Side-chain swaps in a minibinder against a hemerythrin-like protein

The target is a hemerythrin-like domain-containing protein from Actinomycetes.

Target sequence: MPAVPDRLAAWGQQLVETHDRLRDELDRLLDELDETSALTPDLRSHCVAFCGAVGRHHTSEDGTAFPALAAQYPELQDTLDGLARDHHVVAGILQSIDAVLTGSDDLAQARSDIDGLAAILESHFRWEERAIVAALDGLAEPGLTAERLFGREV

Starting minibinder: REEKRKKAIEELEEFMKDLRERIRDASGDKKENKKLIRLYLAVRFFIRHFKNGEPFEPNDPEFESALNSFPSPEDFEDFVRKVYEEFAEDEKQ

Here is the predicted structure of the unmutated complex.
């Protein structure tokens, strides 16, 4: 019975926890953007780091979580393709935000762009959670970790 | 002319703020939500060009991102044309 411990990992719950950490960080970032009079180097660094965390999360899903789900649940392939498409939309936004953060001191533009990212991520997180949390809880593949599946740092 | 442009940009920025709220509220309707996100991204792209006063550049990475948000390049071109025509008509007055 060596596979039983892996099934008890509750990967669906860990996806939700990963998303909740990103939601909380995003809320704090928006609060910082509202409490400042300028796009300081520290705030710019926080924005860049957050965008990196989102990117790593989606890259890990595309590279590990989604292939593992598709292998065990072939009927989810169309759903997973749609979620990966959402990741391409988010990647485009992240690239655009990076251009603003590196190319200007425009606090209002950065604030507006981060808020747009927040709205789009919340929509994506809710759909993803609805679509795959139960399937993630059923994953039997051994050797998975939250870092490999979701880009979550330990 | 400049005042009409500034007012049109402000109206589009308010529209984007409304779209962000609608995107958050439409989490239960995936089709409507995707439509709202595509519209938000397209309007954001337009505002950046009009706000900066720079010509539209098809090879701009931001343009490529906006284009990929539509089901087809034709759908994006139709949206762009409609917004641009309304902006141009406002300038005629």
């Amino acid at each position: 019975m060596p596979a039983v411990p892996d099934r008890l990992a509750a990967w669906g719950q860990q996806l939700v926890e990963t998303h909740d950490r990103l939601r909380d960080e995003l809320d704090r970032l928006l609060d910082e953007l509202d409490e400042t009079s300028a796009l300081t180097p520290d705030l710019r660094s926080h924005c860049v780091a957050f965008c990196g965390a989102v990117g790593r999360h989606h890259t890990s899903e595309d590279g590990t979580a989604f292939p593992a789900l598709a292998a065990q649940y072939p009927e989810l392939q169309d759903t997973l393709d749609g979620l990966a498409r959402d990741h391409h939309v988010v990647a485009g936004i992240l690239q655009s935000i990076d251009a603003v953060l590196t190319g200007s001191d425009d606090l209002a533009q950065a604030r507006s762009d981060i808020d747009g990212l927040a709205a789009i991520l919340e929509s994506h997180f809710r759909w993803e959670e609805r679509a795959i949390v139960a399937a993630l809880d059923g994953l039997a593949e051994p050797g998975l970790t939250a870092e490999r599946l979701f880009g979550r740092e330990v | 002319r400049e005042e009409k442009r500034k007012k049109a940009i402000e109206e589009l920025e308010e529209f984007m703020k409304d779209l962000r709220e609608r995107i958050r509220d439409a989490s239960g309707d995936k089709k409507e939500n995707k439509k709202l996100i595509r519209l938000y991204l397209a309007v954001r792209f337009f505002i950046r060009h009009f706000k900066n006063g720079e010509p539209f550049e098809p090879n701009d990475p931001e343009f490529e991102s906006a284009l990929n948000s539509f089901p087809s390049p034709e759908d994006f071109e139709d949206f762009v044309r409609k917004v641009y025509e309304e902006f141009a008509e406002d300038e005629k007055q």

Every structure and binding outcome here is computed, and none has been measured.

The first variant, R20S+I23M+Y40F, is predicted to bind far worse than the starting design, our reference for comparison. In the reference's first helix, R20 forms a salt bridge with target D115 and I23 rests on target A119, while Y40 in the second helix covers target G116 and I120. The swaps remove a charge, a branched side chain and a hydroxyl together. The model cannot place the variant reliably, so their effects cannot be separated.

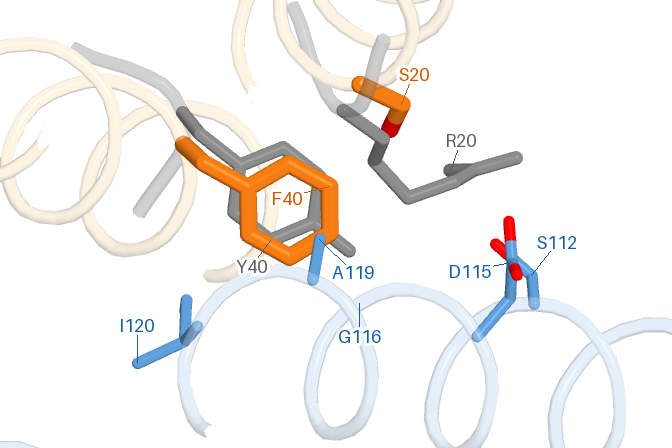
Y40F and R20S overlaid on the reference pose near target D115, G116 and I120, with old side chains gray, new ones orange and target residues blue. Each close-up shows one of several predicted models, with close polar atoms joined by dashes; the description keeps to bonds found in a majority of the models.

With K30R+I37N+R48D, predicted binding is sharply reduced, and no dependable pose emerges. Binder K30 lay against target W127, I37 against target I120, and R48 at the fringe of target D113. Asparagine puts a polar amide at a hydrophobic contact, and aspartate may bring negative charge near an acidic residue. Either could be costly.

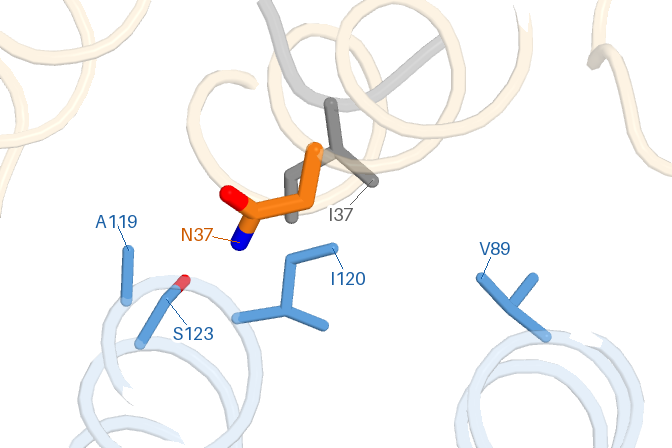
I37N overlaid on the reference pose among target V89, I120 and S123.

I37L+R44Q is also much less likely to bind, by the model, which leaves its position uncertain. Binder R44 made a hydrogen bond to target S96 and a salt bridge with target D113. Glutamine can hydrogen-bond but is shorter and uncharged. Leucine keeps position 37 hydrophobic, though its different branching may fit target I120 less well.

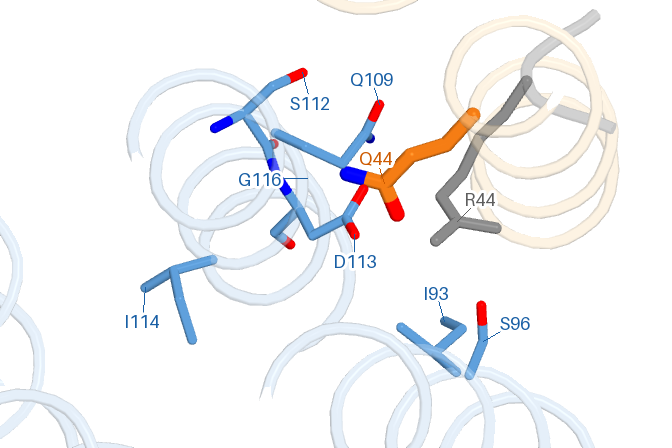
R44Q overlaid on the reference pose near target S96 and D113.

R24Y+N33V is expected to be a weaker binder. Tyrosine gives up R24's salt bridge with target D115, but hydrogen-bonds to the backbone of target A119 and leans on target E122. Binder V33 loses asparagine's hydrogen bond to target S123 and only grazes that residue, while binder Y40 leaves target I120. The new contacts apparently do not make up for the changes as a whole.

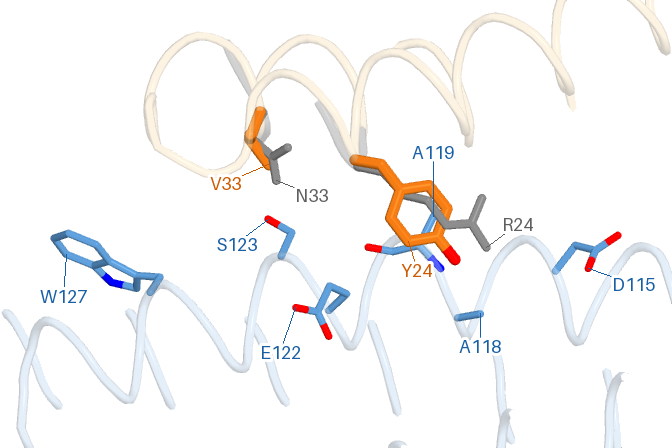
R24Y and N33V with target D115, A119, E122 and S123.

S27D+L41I+R44D is predicted to weaken binding greatly, and the model finds no convincing arrangement. Binder loop residue S27 touched target R126, and L41 touched target I93. The most suspect swap is R44D, which replaces the positive partner of target D113 with a like charge, although it is not tested alone.

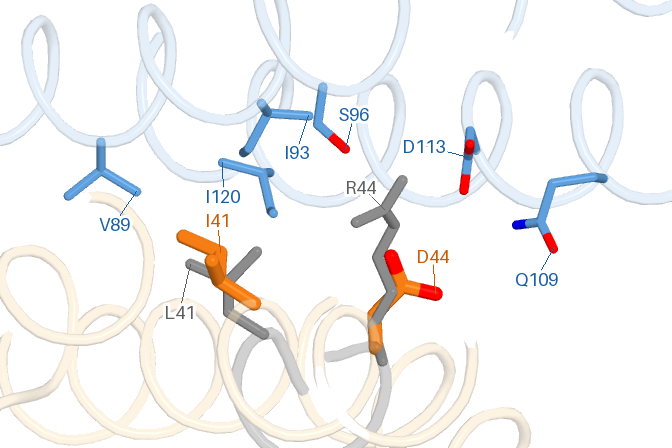
L41I and R44D overlaid on the reference pose near target I93, S96 and D113.

For R24L+I37L+Y40N, the model predicts far worse binding and gives no trustworthy pose. Leucine cannot reproduce the ion pair between binder R24 and target D115, and asparagine offers much less surface than Y40 laid over target G116 and I120. Since I37L also alters a contact with target I120, that hydrophobic patch may be disturbed from both sides.

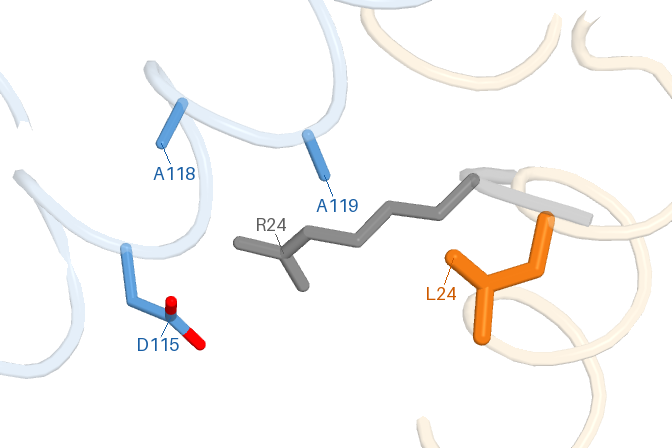
R24L overlaid on the reference pose beside target D115, A118 and A119.

I23S+R24Q+R44H is expected to be a much weaker binder, with its placement unresolved. Serine removes most of the hydrophobic side chain that met target A119. Glutamine and the usually neutral histidine replace the arginines paired with target D115 and D113, plausibly leaving the binder poorly matched to this acidic stretch.

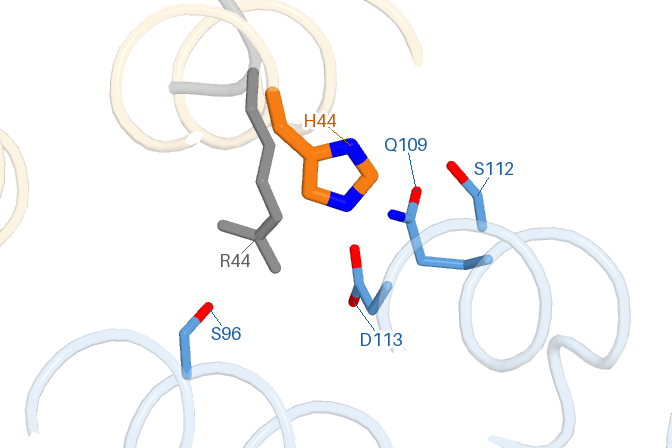
R44H overlaid on the reference pose near target S96, Q109 and D113.

Predicted binding is reduced for R20M+R44A. The binder adopts a different pose, in which M20 lies on target R85, H88 and V89, and A44 makes no lasting contact. The old arginines reached target D115 and D113, so losing both charges may release the binder from its original position.

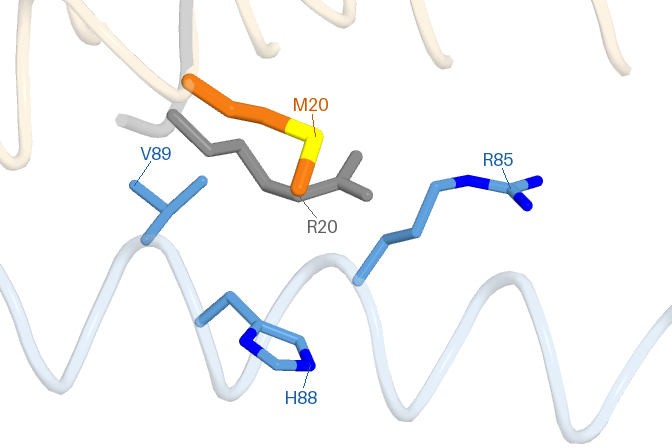
R20M with target R85, H88 and V89, the old binder overlaid on the new pose.

G28D+I37V leaves predicted binding essentially unchanged. Where binder G28 merely brushed target R130, aspartate forms salt bridges with target R126 and R130. Valine, branched like isoleucine but smaller, keeps the contact with target I120, though binder Y40 loses its own. Exposed salt bridges often yield little because charged groups must shed water to form them, which may apply here. The starting design remains the reference.

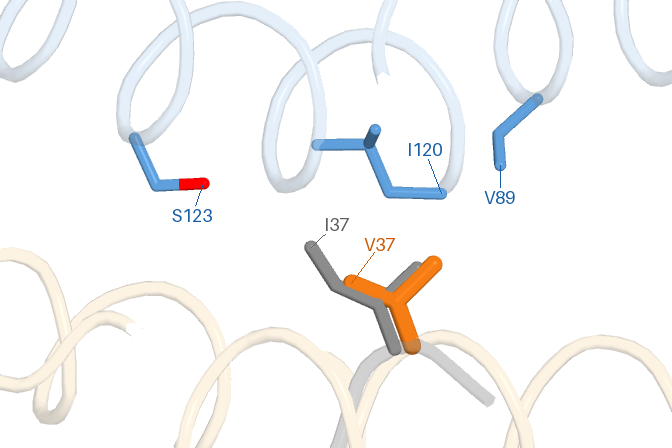
I37V with target V89, I120 and S123.

Y40V+K51M+P61L is far less likely to bind, by the model, and cannot be positioned with confidence. Binder K51 only skimmed target D106 and Q109, and P61 had no stable contact. That makes Y40V the natural suspect, since valine may be too short to cover target G116 and I120. The other swaps could still affect the binder's fold.

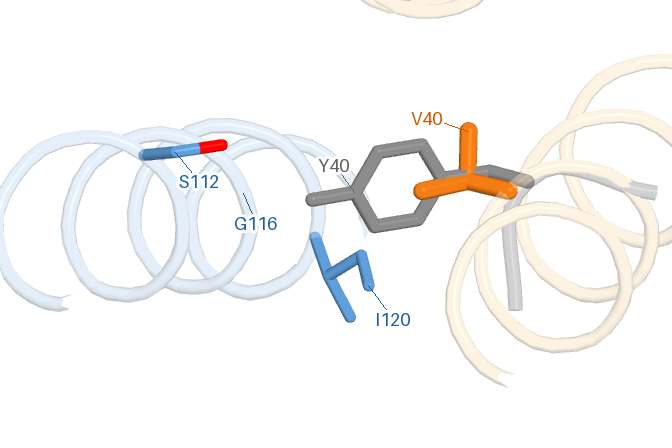
Y40V overlaid on the reference pose near target S112, G116 and I120.

R24M+S27Y+Y40P brings a large reduction in predicted binding, again without a reliable pose. Methionine removes the charge facing target D115, and tyrosine adds bulk where binder S27 met target R126. Proline takes away the ring over target G116 and, lacking a backbone amide hydrogen, probably distorts the binder's second helix.

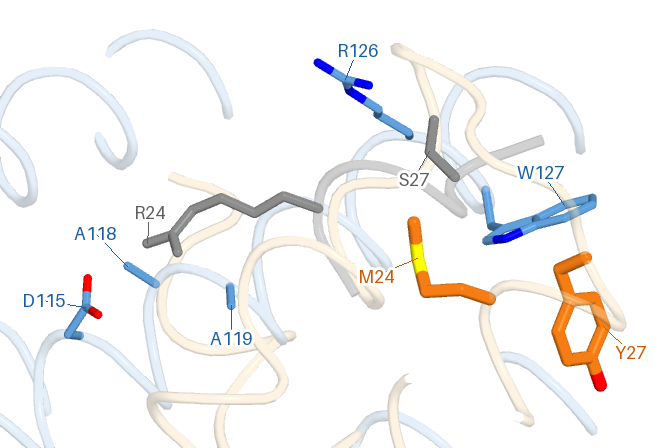
R24M and S27Y overlaid on the reference pose near target D115, A119 and R126.

R20T+S27F is predicted to bind worse. The binder settles differently, with T20 on target H88 and V89 and F27 on target I93 and S96. The original residues met target D115, G116 and R126, so these hydrophobic contacts belong to a different binding mode, evidently a less favorable one in the model.

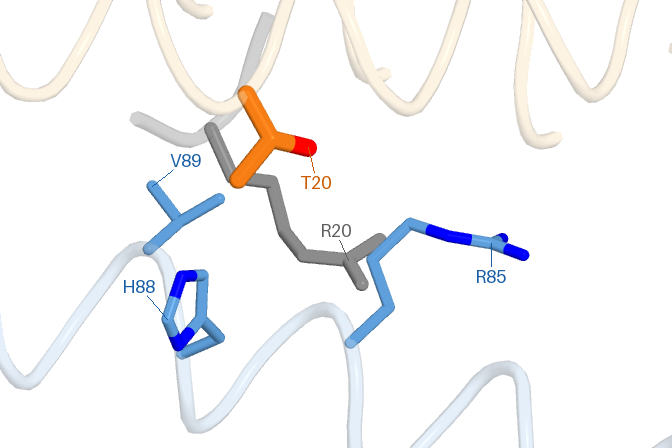
R20T with target R85, H88 and V89, the old binder overlaid on the new pose.

N33D+I37V+L41N is about as likely to bind as the reference, by the model, and is not carried forward. Binder D33 loses the hydrogen bond to target S123, V37 stays on target I120, and N41 touches target V89 where leucine touched I93. Binder R44 now lies against target I93 and loses its salt bridge with target D113. Neither lost polar contact therefore seems indispensable.

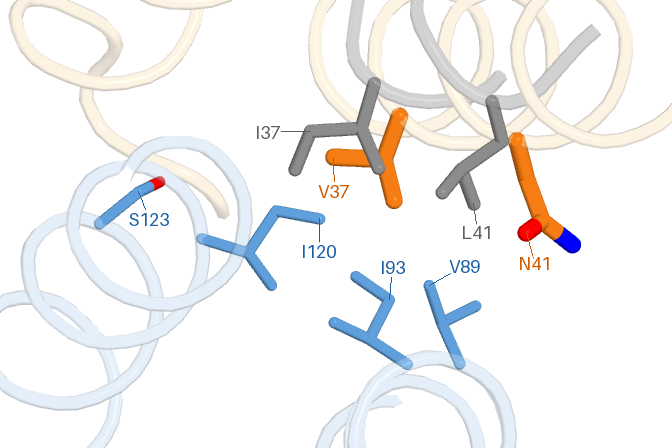
I37V and L41N with target V89, I93, I120 and S123.

With M16A+K30R, predicted binding is improved. Binder R30 keeps lysine's contact with target W127 and adds a salt bridge with target D86 and a hydrogen bond to the backbone of target G82. Arginine's broad, flat guanidinium group suits such a mix of partners. Binder S27 also gains a backbone hydrogen bond to target R130, while A16 gives up methionine's marginal contact with target S112.

The contacts point to K30R, though neither swap is isolated. K30R also appeared with I37N+R48D, where any benefit was presumably overwhelmed. M16A+K30R becomes the reference.

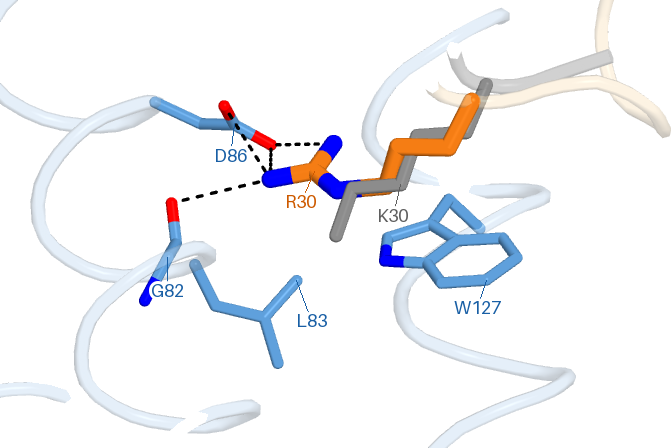
K30R with target G82, L83, D86 and W127.

Adding G28D+K34E makes no appreciable difference to predicted binding, so the reference stands. This time binder D28 only brushes target R130, as glycine did. Binder K34 sat near the positive target R85, but glutamate sits near the negative target D86, apparently trading one repulsion for another. Binder R20 and R24 also lose their salt bridges with target D115, without an evident net cost.

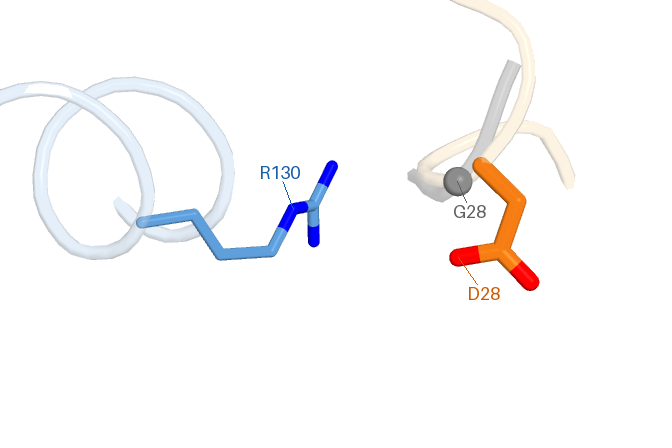
G28D beside target R130.

R20Y+R24V+S27D is predicted to weaken binding severely, and the model settles on no credible pose. Both arginines facing target D115 are removed, and aspartate replaces the serine beside target R126 and R130. The previous variant tolerated losing those salt bridges, so the cause may lie in side-chain shape, overall charge or the altered loop.

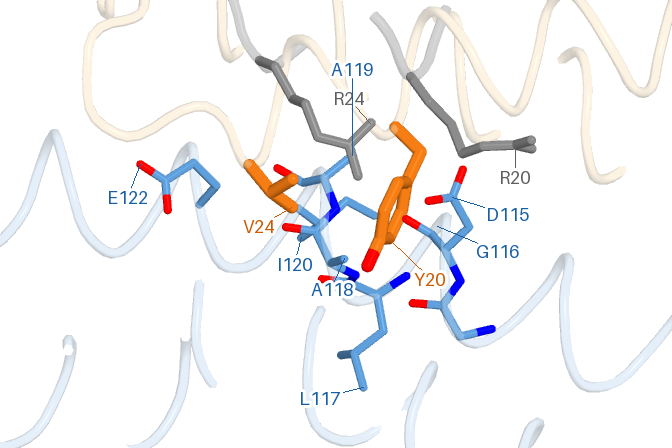
R20Y and R24V overlaid on the reference pose near target D115, G116, A119 and E122.

A26Y+N33Y+N68E is expected to be a stronger binder than the reference. Binder Y33 hydrogen-bonds to target S123, as asparagine did, and also presses against it. Binder loop position 26, previously out of steady contact, now hydrogen-bonds to target R126 through its backbone, while position 68 stays clear of the target.

The pose shifts. Binder I23 gains contact with target I120 and a backbone hydrogen bond to target S123, and binder R24 reaches target E122. The salt bridges with target D115 disappear, as does binder S27's side contact with target R126. A closer fit around target S123 may explain the gain, though no single swap can be credited. All three are carried forward.

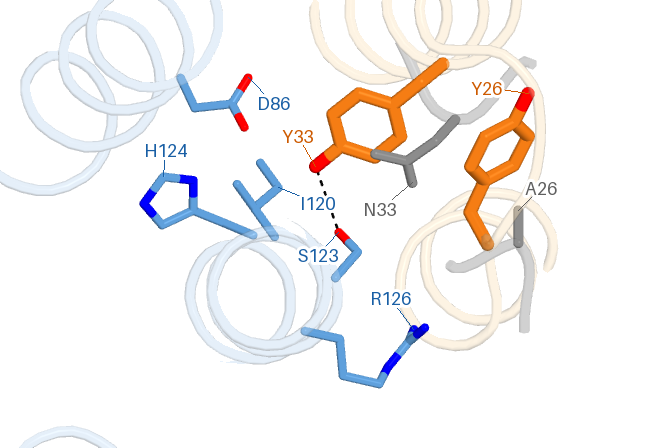
N33Y and A26Y with target I120, S123, H124 and R126.

The best design overall is thus M16A+A26Y+K30R+N33Y+N68E. It is predicted to bind far better than the start, with a confidently modelled interface.

Final sequence: REEKRKKAIEELEEFAKDLRERIRDYSGDRKEYKKLIRLYLAVRFFIRHFKNGEPFEPNDPEFESALESFPSPEDFEDFVRKVYEEFAEDEKQ

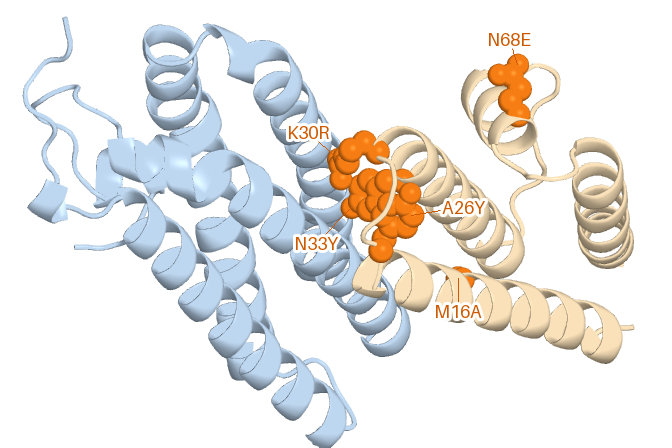
The whole final complex, with the target pale blue, the binder pale orange and side chains that differ from the start as orange spheres.

The predictions favor a binder with a hydrophobic center over target G116, A119 and I120, supplied by binder I23, I37 and Y40. Valine is tolerated at position 37, whereas variants with leucine or asparagine there fare badly, as does every variant replacing I23 or Y40. Beside this center, the model favors arginine at binder position 30 for target D86 and W127, and tyrosine at 33 for target S123. Backbone hydrogen bonds from binder positions 23, 24 and 26 to target S123 and R126 complete that side.

On the other side, the predictions favor keeping binder R44 for target S96 and D113, with R48 reaching target S96 and Q109. They also favor keeping binder R20 and R24, which lie along the target helix from D115 to E122 even without salt bridges. Every variant replacing one of these arginines is predicted to bind worse, though always in company with other swaps.

The changes to avoid, by the model, are shrinking Y40 or replacing it with proline, making binder position 23 or 37 polar, and putting acidic side chains near target D113. Extra negative charge at binder position 28 or 34 brings no predicted gain in the combinations tried.